The target was the regulatory component P2 of phenol hydroxylase, from Campylobacterales.

Its sequence was: MSKSIALLCIQATDEGRVIAEAIKKDNEGIIVSNKPAMIQFEREGSIVVKAQSVSEALGRDWETDELQLVLISTGGQIDEDDDQFVVYWNN

The starting minibinder was: SLKKKAIEFFKKINNFIRDFDKGQTYEEVLKEAFSLIEELKDLIEEVKGDPELLQIGLDKLGFFQEFVRQIIKKN

In silico complex, binder last:
């Protein structure tokens, strides 16, 4: 996996598909691939998953640790706090 | 809460999926994988009274069992 391309894969569940819409909205230039039972995201440098954006898309409060319920894999370093979950590569 | 417990356990599974091929022997990987499957089945029993968590658990079980099958197939 390239050290410049951040990777995030989530399960293609009902919640996963809503989260995916929030991810697409918040990450300019992101490449989305639908694969059997999962949705794969690739983006140069970083991918951000924002709790506020996901909450708005779901119509309820969603905390970043809830990403674990649909998460399959990441490619990159992870920086997570109450506001967002970020997969990134330095430079 | 049961949701928080599920989140913490899923973190364990997700970390396994990330790291299973980083220096571990095939036997070690399989032992951990089957142990996680049994723990996941235990979690599913615990959350049966919560339809949303039950469905989340069943989806993860199906996905993770297939993931383990692919590991076995490639070895």
């Amino acid at each position: 996996m390239s050290k410049s391309i951040a990777l995030l894969c989530i399960q293609a569940t009902d919640e996963g598909r809503v989260i995916a819409e929030a991810i697409k909205k918040d990450n300019e230039g992101i490449i989305v691939s639908n694969k059997p039972a999962m949705i794969q995201f690739e983006r140069e440098g970083s991918i951000v998953v924002k709790a506020q954006s996901v909450s708005e898309a779901l119509g309820r409060d969603w905390e970043t640790d809830e990403l674990q319920l649909v998460l399959i894999s990441t490619g990159g370093q992870i920086d997570e706090d109450d506001d967002q979950f970020v997969v990134y590569w330095n430079n | 809460s049961l949701k928080k417990k599920a989140i913490e356990f899923f973190k364990k599974i997700n970390n396994f999926i990330r790291d299973f091929d980083k220096g571990q022997t095939y036997e070690e990987v399989l032992k951990e994988a089957f142990s996680l499957i049994e723990e996941l089945k235990d979690l599913i029993e615990e959350v049966k009274g919560d339809p949303e968590l039950l469905q989340i658990g069943l989806d993860k079980l199906g996905f993770f069992q297939e993931f383990v099958r692919q590991i076995i197939k490639k070895n």

Every structure and outcome you will meet here is a prediction from a computed model, and none was verified by experiment.

Our first candidate changed the binder's K to E at position 4, in the first helix. This was expected to weaken the complex with the target. K4 had formed salt bridges with the target's E63 and D65, whereas glutamate found no lasting partner, presumably because it brought a negative charge to an already acidic patch. The starting design remained the parent sequence, by which I mean the best design so far.

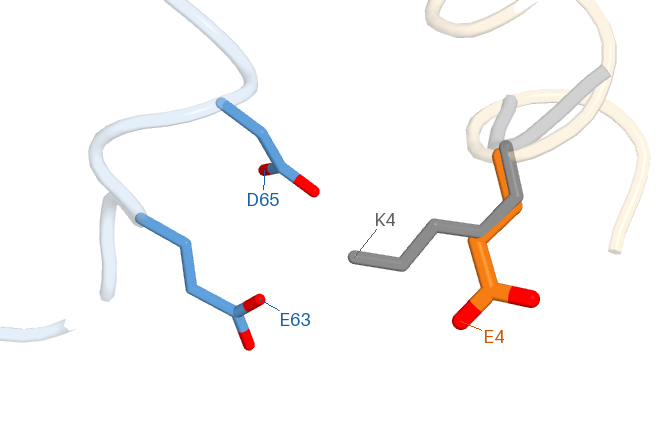
K to E at binder position 4, with the old side chain in gray, the new one in orange, and the target's E63 and D65 in blue. These views use one predicted model apiece and draw its polar contacts as dashes; the text follows the consensus of the predictions, so the two can differ.

Next door, the variant with K to Y at position 3 looked, in the model, like a worse binder than the parent sequence. K3 had made a salt bridge with the target's E66, although it also sat near the target's positive R60. Tyrosine hydrogen-bonded to E66 and lay against both it and the target's L69, but in this setting that apparently did not repay the lost charge pair.

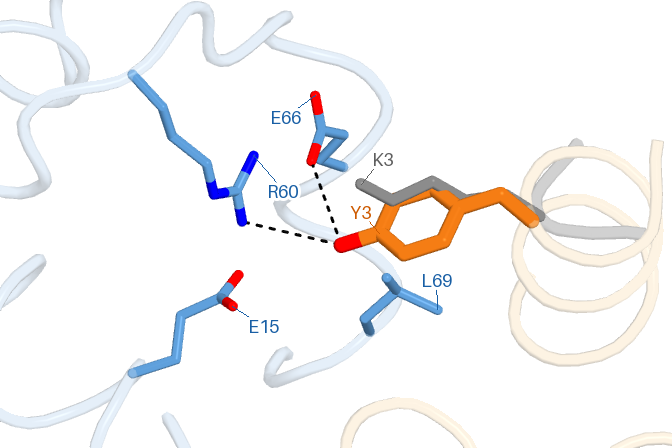
K to Y at position 3, with the target's E15, R60, E66 and L69.

Further along that helix, N to H at position 14 was predicted to be neutral for binding. N14 had hydrogen-bonded to the backbone and side chain of the target's Q68. Histidine gave up those bonds, stayed against the target's L71 and bonded to its T74, while the binder's K60 picked up the Q68 backbone. It seemed an even trade, and asparagine stayed.

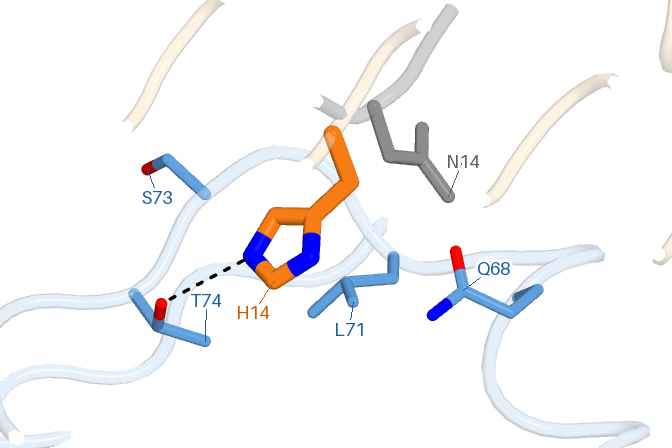
N to H at position 14, with the target's Q68, L71, S73 and T74.

Over in the third helix, K to L at position 60 was expected to weaken the complex greatly. Lysine had donated hydrogen bonds to the target's Q11 and to the backbone of its L71. With leucine, whose side chain can make neither, the binder could not be placed reliably on the target. My inference is that lysine's polar tip helped anchor this helix.

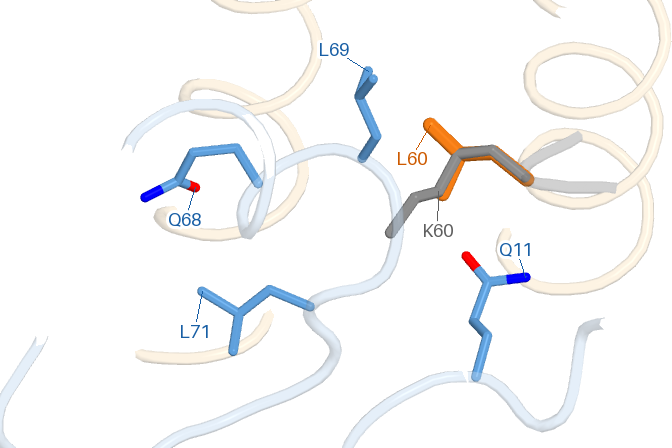
K to L at position 60, with the variant laid onto the earlier design's pose beside the target's Q11, Q68, L69 and L71.

The candidate with L to I at position 30 looked like neither a better nor a worse binder in the prediction, and it was not kept. This position lay in the second helix, where neither side chain made sustained contact with the target.

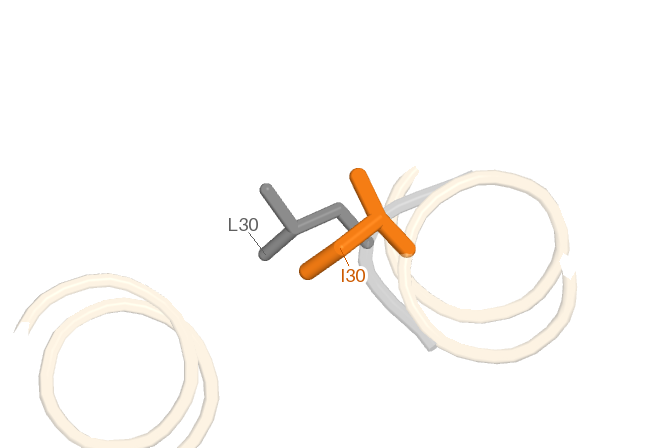
L to I at position 30, with no target residue near enough to be drawn.

Back in the first helix, K to R at position 11 was predicted to benefit binding. Lysine had simply rested against the target's Q68. Arginine kept that contact and added a salt bridge to the target's E80, probably because its longer reach and broad charged end could span the gap. The binder's E8 now sat near the target's D65, an unfavorable pairing of acids, but this candidate still became the parent sequence.

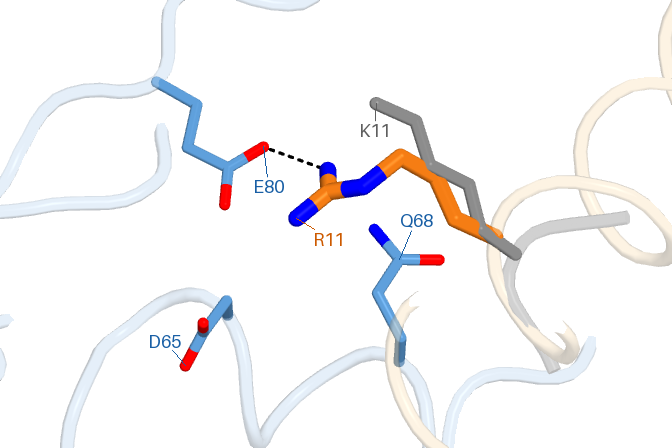
K to R at position 11, with the target's D65, Q68 and E80.

On that background, F to I at position 63, in the third helix, was expected to strengthen the complex. Phenylalanine had touched the target's I72, while isoleucine touched both I72 and the target's Q11. The smaller, branched side chain may have fitted these strand residues more snugly than a flat ring could. The change was carried forward.

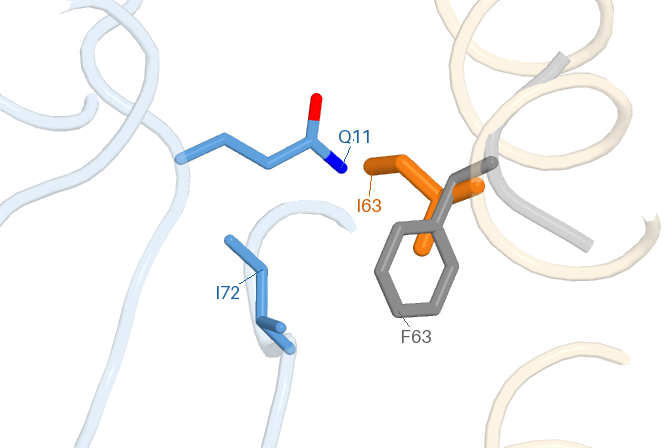
F to I at position 63, with the target's Q11 and I72.

The variant with R to H at position 11 looked, as modelled, like a far worse binder than the parent sequence. Arginine had engaged the target's Q68 and E80, but histidine yielded no dependable arrangement of the complex. It is shorter and mostly uncharged at neutral pH, so it plausibly could not replace the salt bridge.

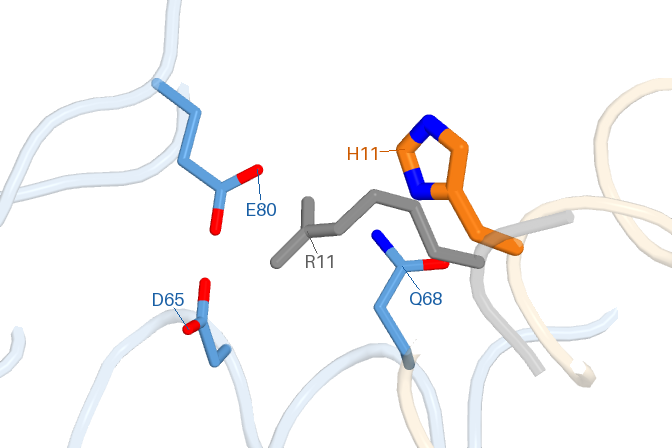
R to H at position 11, with the target's D65, Q68 and E80.

Then came A to M at position 6, in the first helix, which was computed to be beneficial for binding. Alanine had only grazed the target's L69, and methionine settled against it. A long, flexible, nonpolar side chain probably filled space beside that leucine that a methyl group left empty. M6 joined R11 and I63 in the parent sequence.

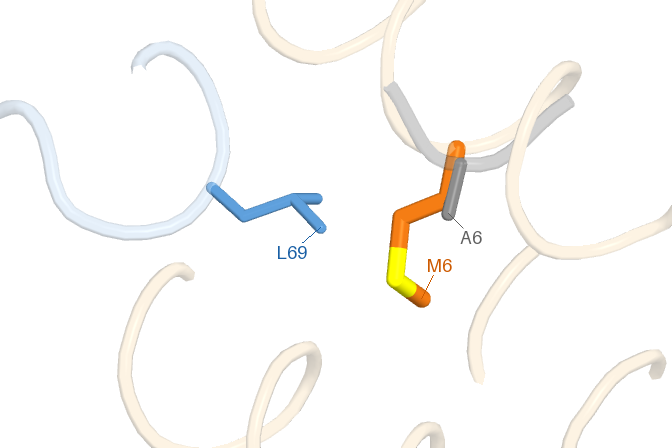
A to M at position 6, with the target's L69.

One residue along, I to Y at position 7 was expected to weaken the complex severely. I7 had nestled among the target's D65, E66, Q68 and L69. Tyrosine lost Q68 and hydrogen-bonded to the target's E63. Elsewhere on the binder, R11 gained a salt bridge to D65, but K4 lost its bridges to E63 and D65, and I56 came away from L69. I read this as a bulky ring disturbing its neighbors.

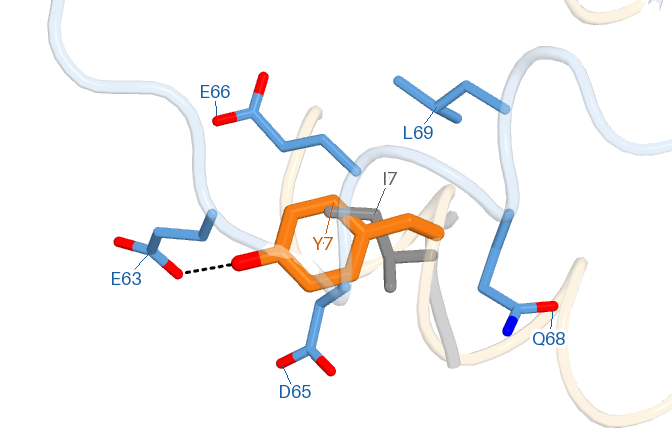
I to Y at position 7, with the target's E63, D65, E66, Q68 and L69.

The candidate with K to N at position 3 looked like a worse binder in the model. In the parent sequence, K3 now lay against the target's L69 as well as pairing with its E66. Asparagine, short and neutral, lost the salt bridge and scarcely reached L69, which may explain the decline. The binder's I56 also lost touch with L69.

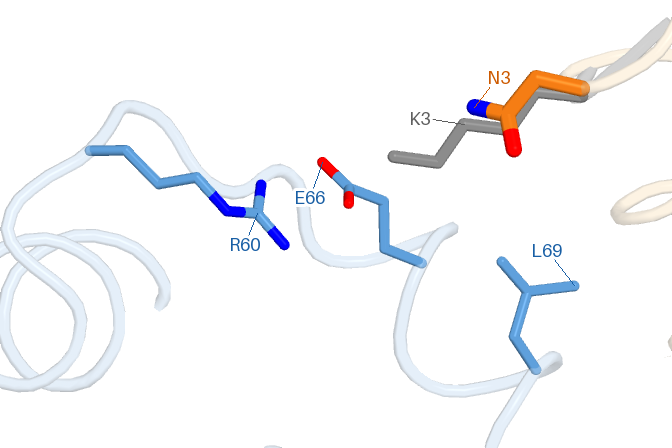
K to N at position 3, with the target's R60, E66 and L69.

At the same site, K to D at position 3 was predicted to be detrimental to binding. Aspartate kept none of lysine's contacts, and the binder's I56 again left the target's L69. A short acid seemed poorly suited either to reaching that leucine or to facing the target's E66.

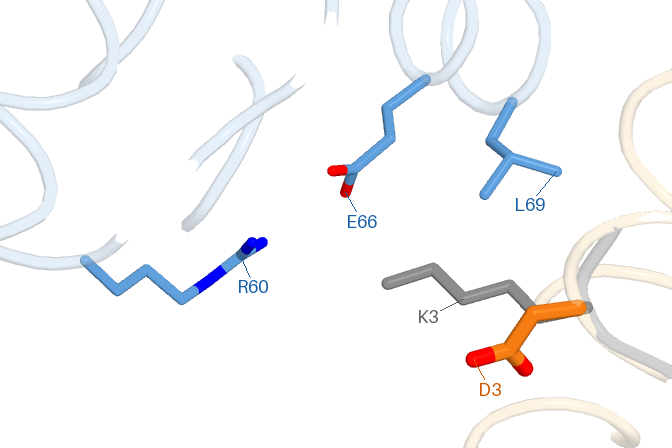
K to D at position 3, with the target's R60, E66 and L69.

Next, R to I at position 11 was expected to weaken the complex by a wide margin. Isoleucine still leaned on the target's Q68, but the bridge to its E80 was gone. The binder's E8 no longer sat close to the target's D65, yet that relief apparently counted for little beside the loss of arginine.

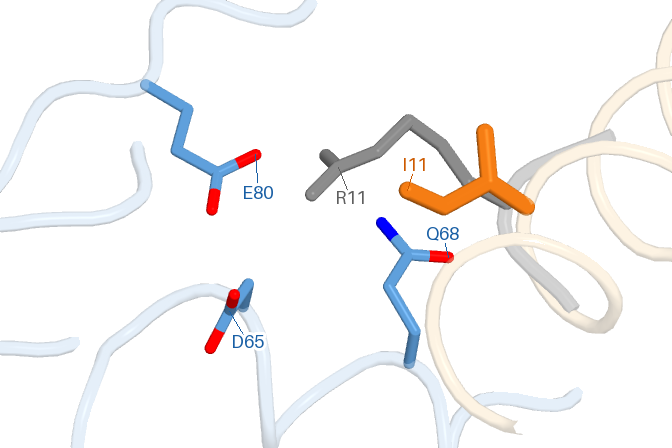
R to I at position 11, with the target's D65, Q68 and E80.

In the third helix, the variant with I to T at position 56 looked neither better nor worse than the parent sequence in predicted binding. Threonine, branched like isoleucine, still met the target's L69, although the binder's I63 slipped off the target's I72. The position seemed to tolerate a smaller, more polar residue, but isoleucine was retained.

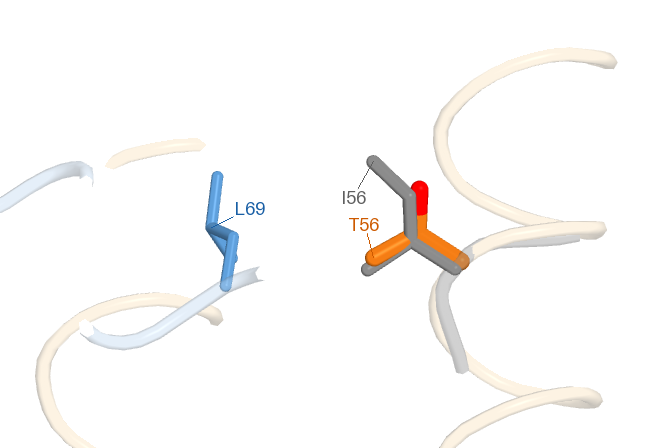
I to T at position 56, with the target's L69.

Changing I to F at position 63 was computed to be detrimental to binding. The restored phenylalanine held on to the target's I72 and lost its Q11. This mirrored the earlier comparison, now with M6 present, and supported the idea that isoleucine's shape suited this surface.

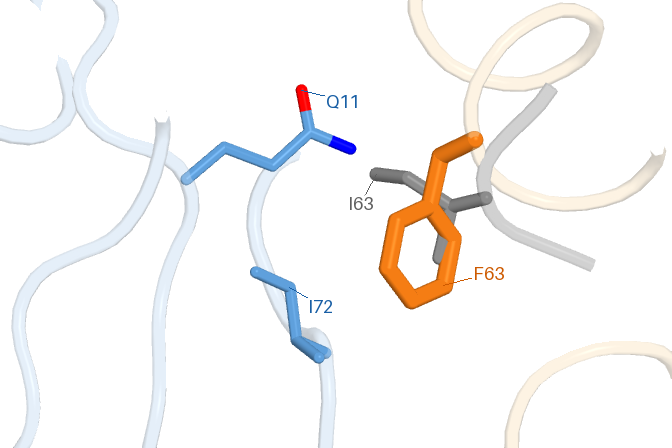
I to F at position 63, with the target's Q11 and I72.

In the first helix, I to H at position 17 was expected to leave the strength of the complex about unchanged. Isoleucine had only brushed the target's I72 and S73. Histidine pressed against both and hydrogen-bonded to the I72 backbone. The contacts did not explain why this brought no gain, and the parent sequence stood.

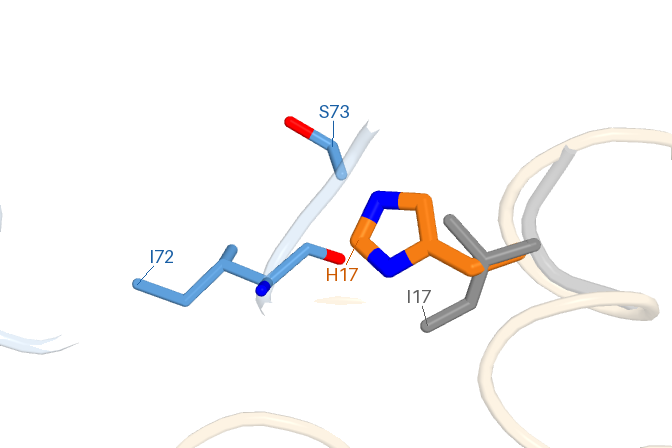
I to H at position 17, with the target's I72 and S73.

The candidate with I to N at position 7 looked, in the prediction, like a far worse binder. Where isoleucine had fitted among the target's D65, E66, Q68 and L69, asparagine left the binder's placement uncertain. It is similar in size but polar, which suggested that this site needed nonpolar surface as well as a compact shape.

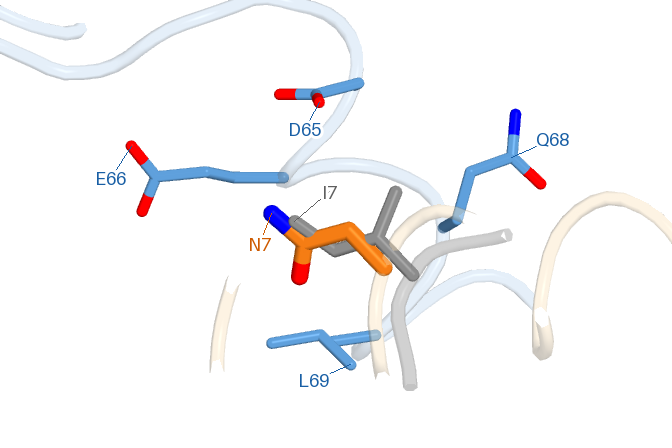
I to N at position 7, with the target's D65, E66, Q68 and L69.

Changing R to Q at position 11 was predicted to harm binding. Glutamine preserved the contact with the target's Q68, and the binder's E8 was no longer near the target's D65. However, a neutral amide cannot form a salt bridge with the target's E80, so the result again pointed to that pairing as arginine's advantage.

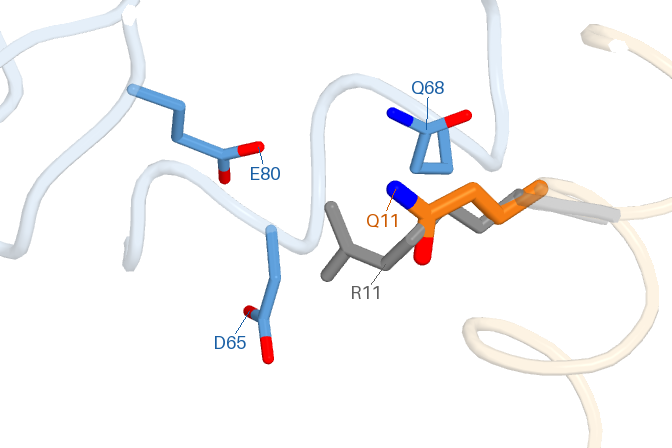
R to Q at position 11, with the target's D65, Q68 and E80.

Then K to Y at position 3 came up again, now alongside M6, R11 and I63, and was expected to leave binding about unchanged. Tyrosine once more traded the salt bridge with the target's E66 for a hydrogen bond, while lying against E66 and the target's L69. The binder's I56 lost L69 here too, so that loss alone probably did not account for the asparagine and aspartate results at position 3. The contacts did not make clear why tyrosine fared differently in this background, and lysine stayed.

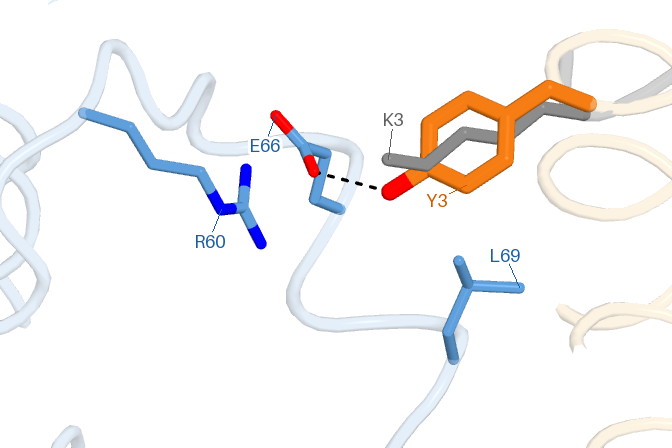
K to Y at position 3, with the target's R60, E66 and L69.

The best design overall thus carried A to M at position 6, K to R at position 11, and F to I at position 63. It was predicted to bind far better than the start, and its interface was modelled with confidence.

Its sequence was: SLKKKMIEFFRKINNFIRDFDKGQTYEEVLKEAFSLIEELKDLIEEVKGDPELLQIGLDKLGIFQEFVRQIIKKN

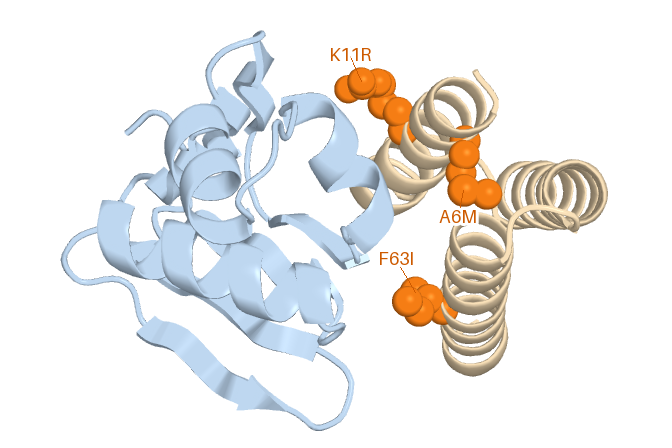
The whole final complex, with the target in pale blue, the binder in pale orange, and the side chains that differ from the start as orange spheres.

So what did this target want from a binder? The predictions favored nonpolar packing around the target's Q68 and L69, supplied by the binder's M6, a compact I7, F10 and I56, although F10 was never varied. Around that core they favored long, positive side chains facing the target's acids: binder K4 for E63 and D65, binder R11 for E80, and binder K3 for E66, with tyrosine matching that lysine only in the later background. In the binder's third helix, they favored K60 as a hydrogen-bond donor to the backbone of the target's L71, and a branched I63 against the target's Q11 and I72.

They argued against acids at binder positions 3 and 4, a short side chain at 3, and a return to phenylalanine at 63. The largest predicted losses came from tyrosine or asparagine at 7, histidine or isoleucine at 11, and leucine at 60. Positions 14, 17, 30 and 56 tolerated the changes tried without benefiting, even where a new hydrogen bond appeared, so weigh any added contact against whatever it displaces.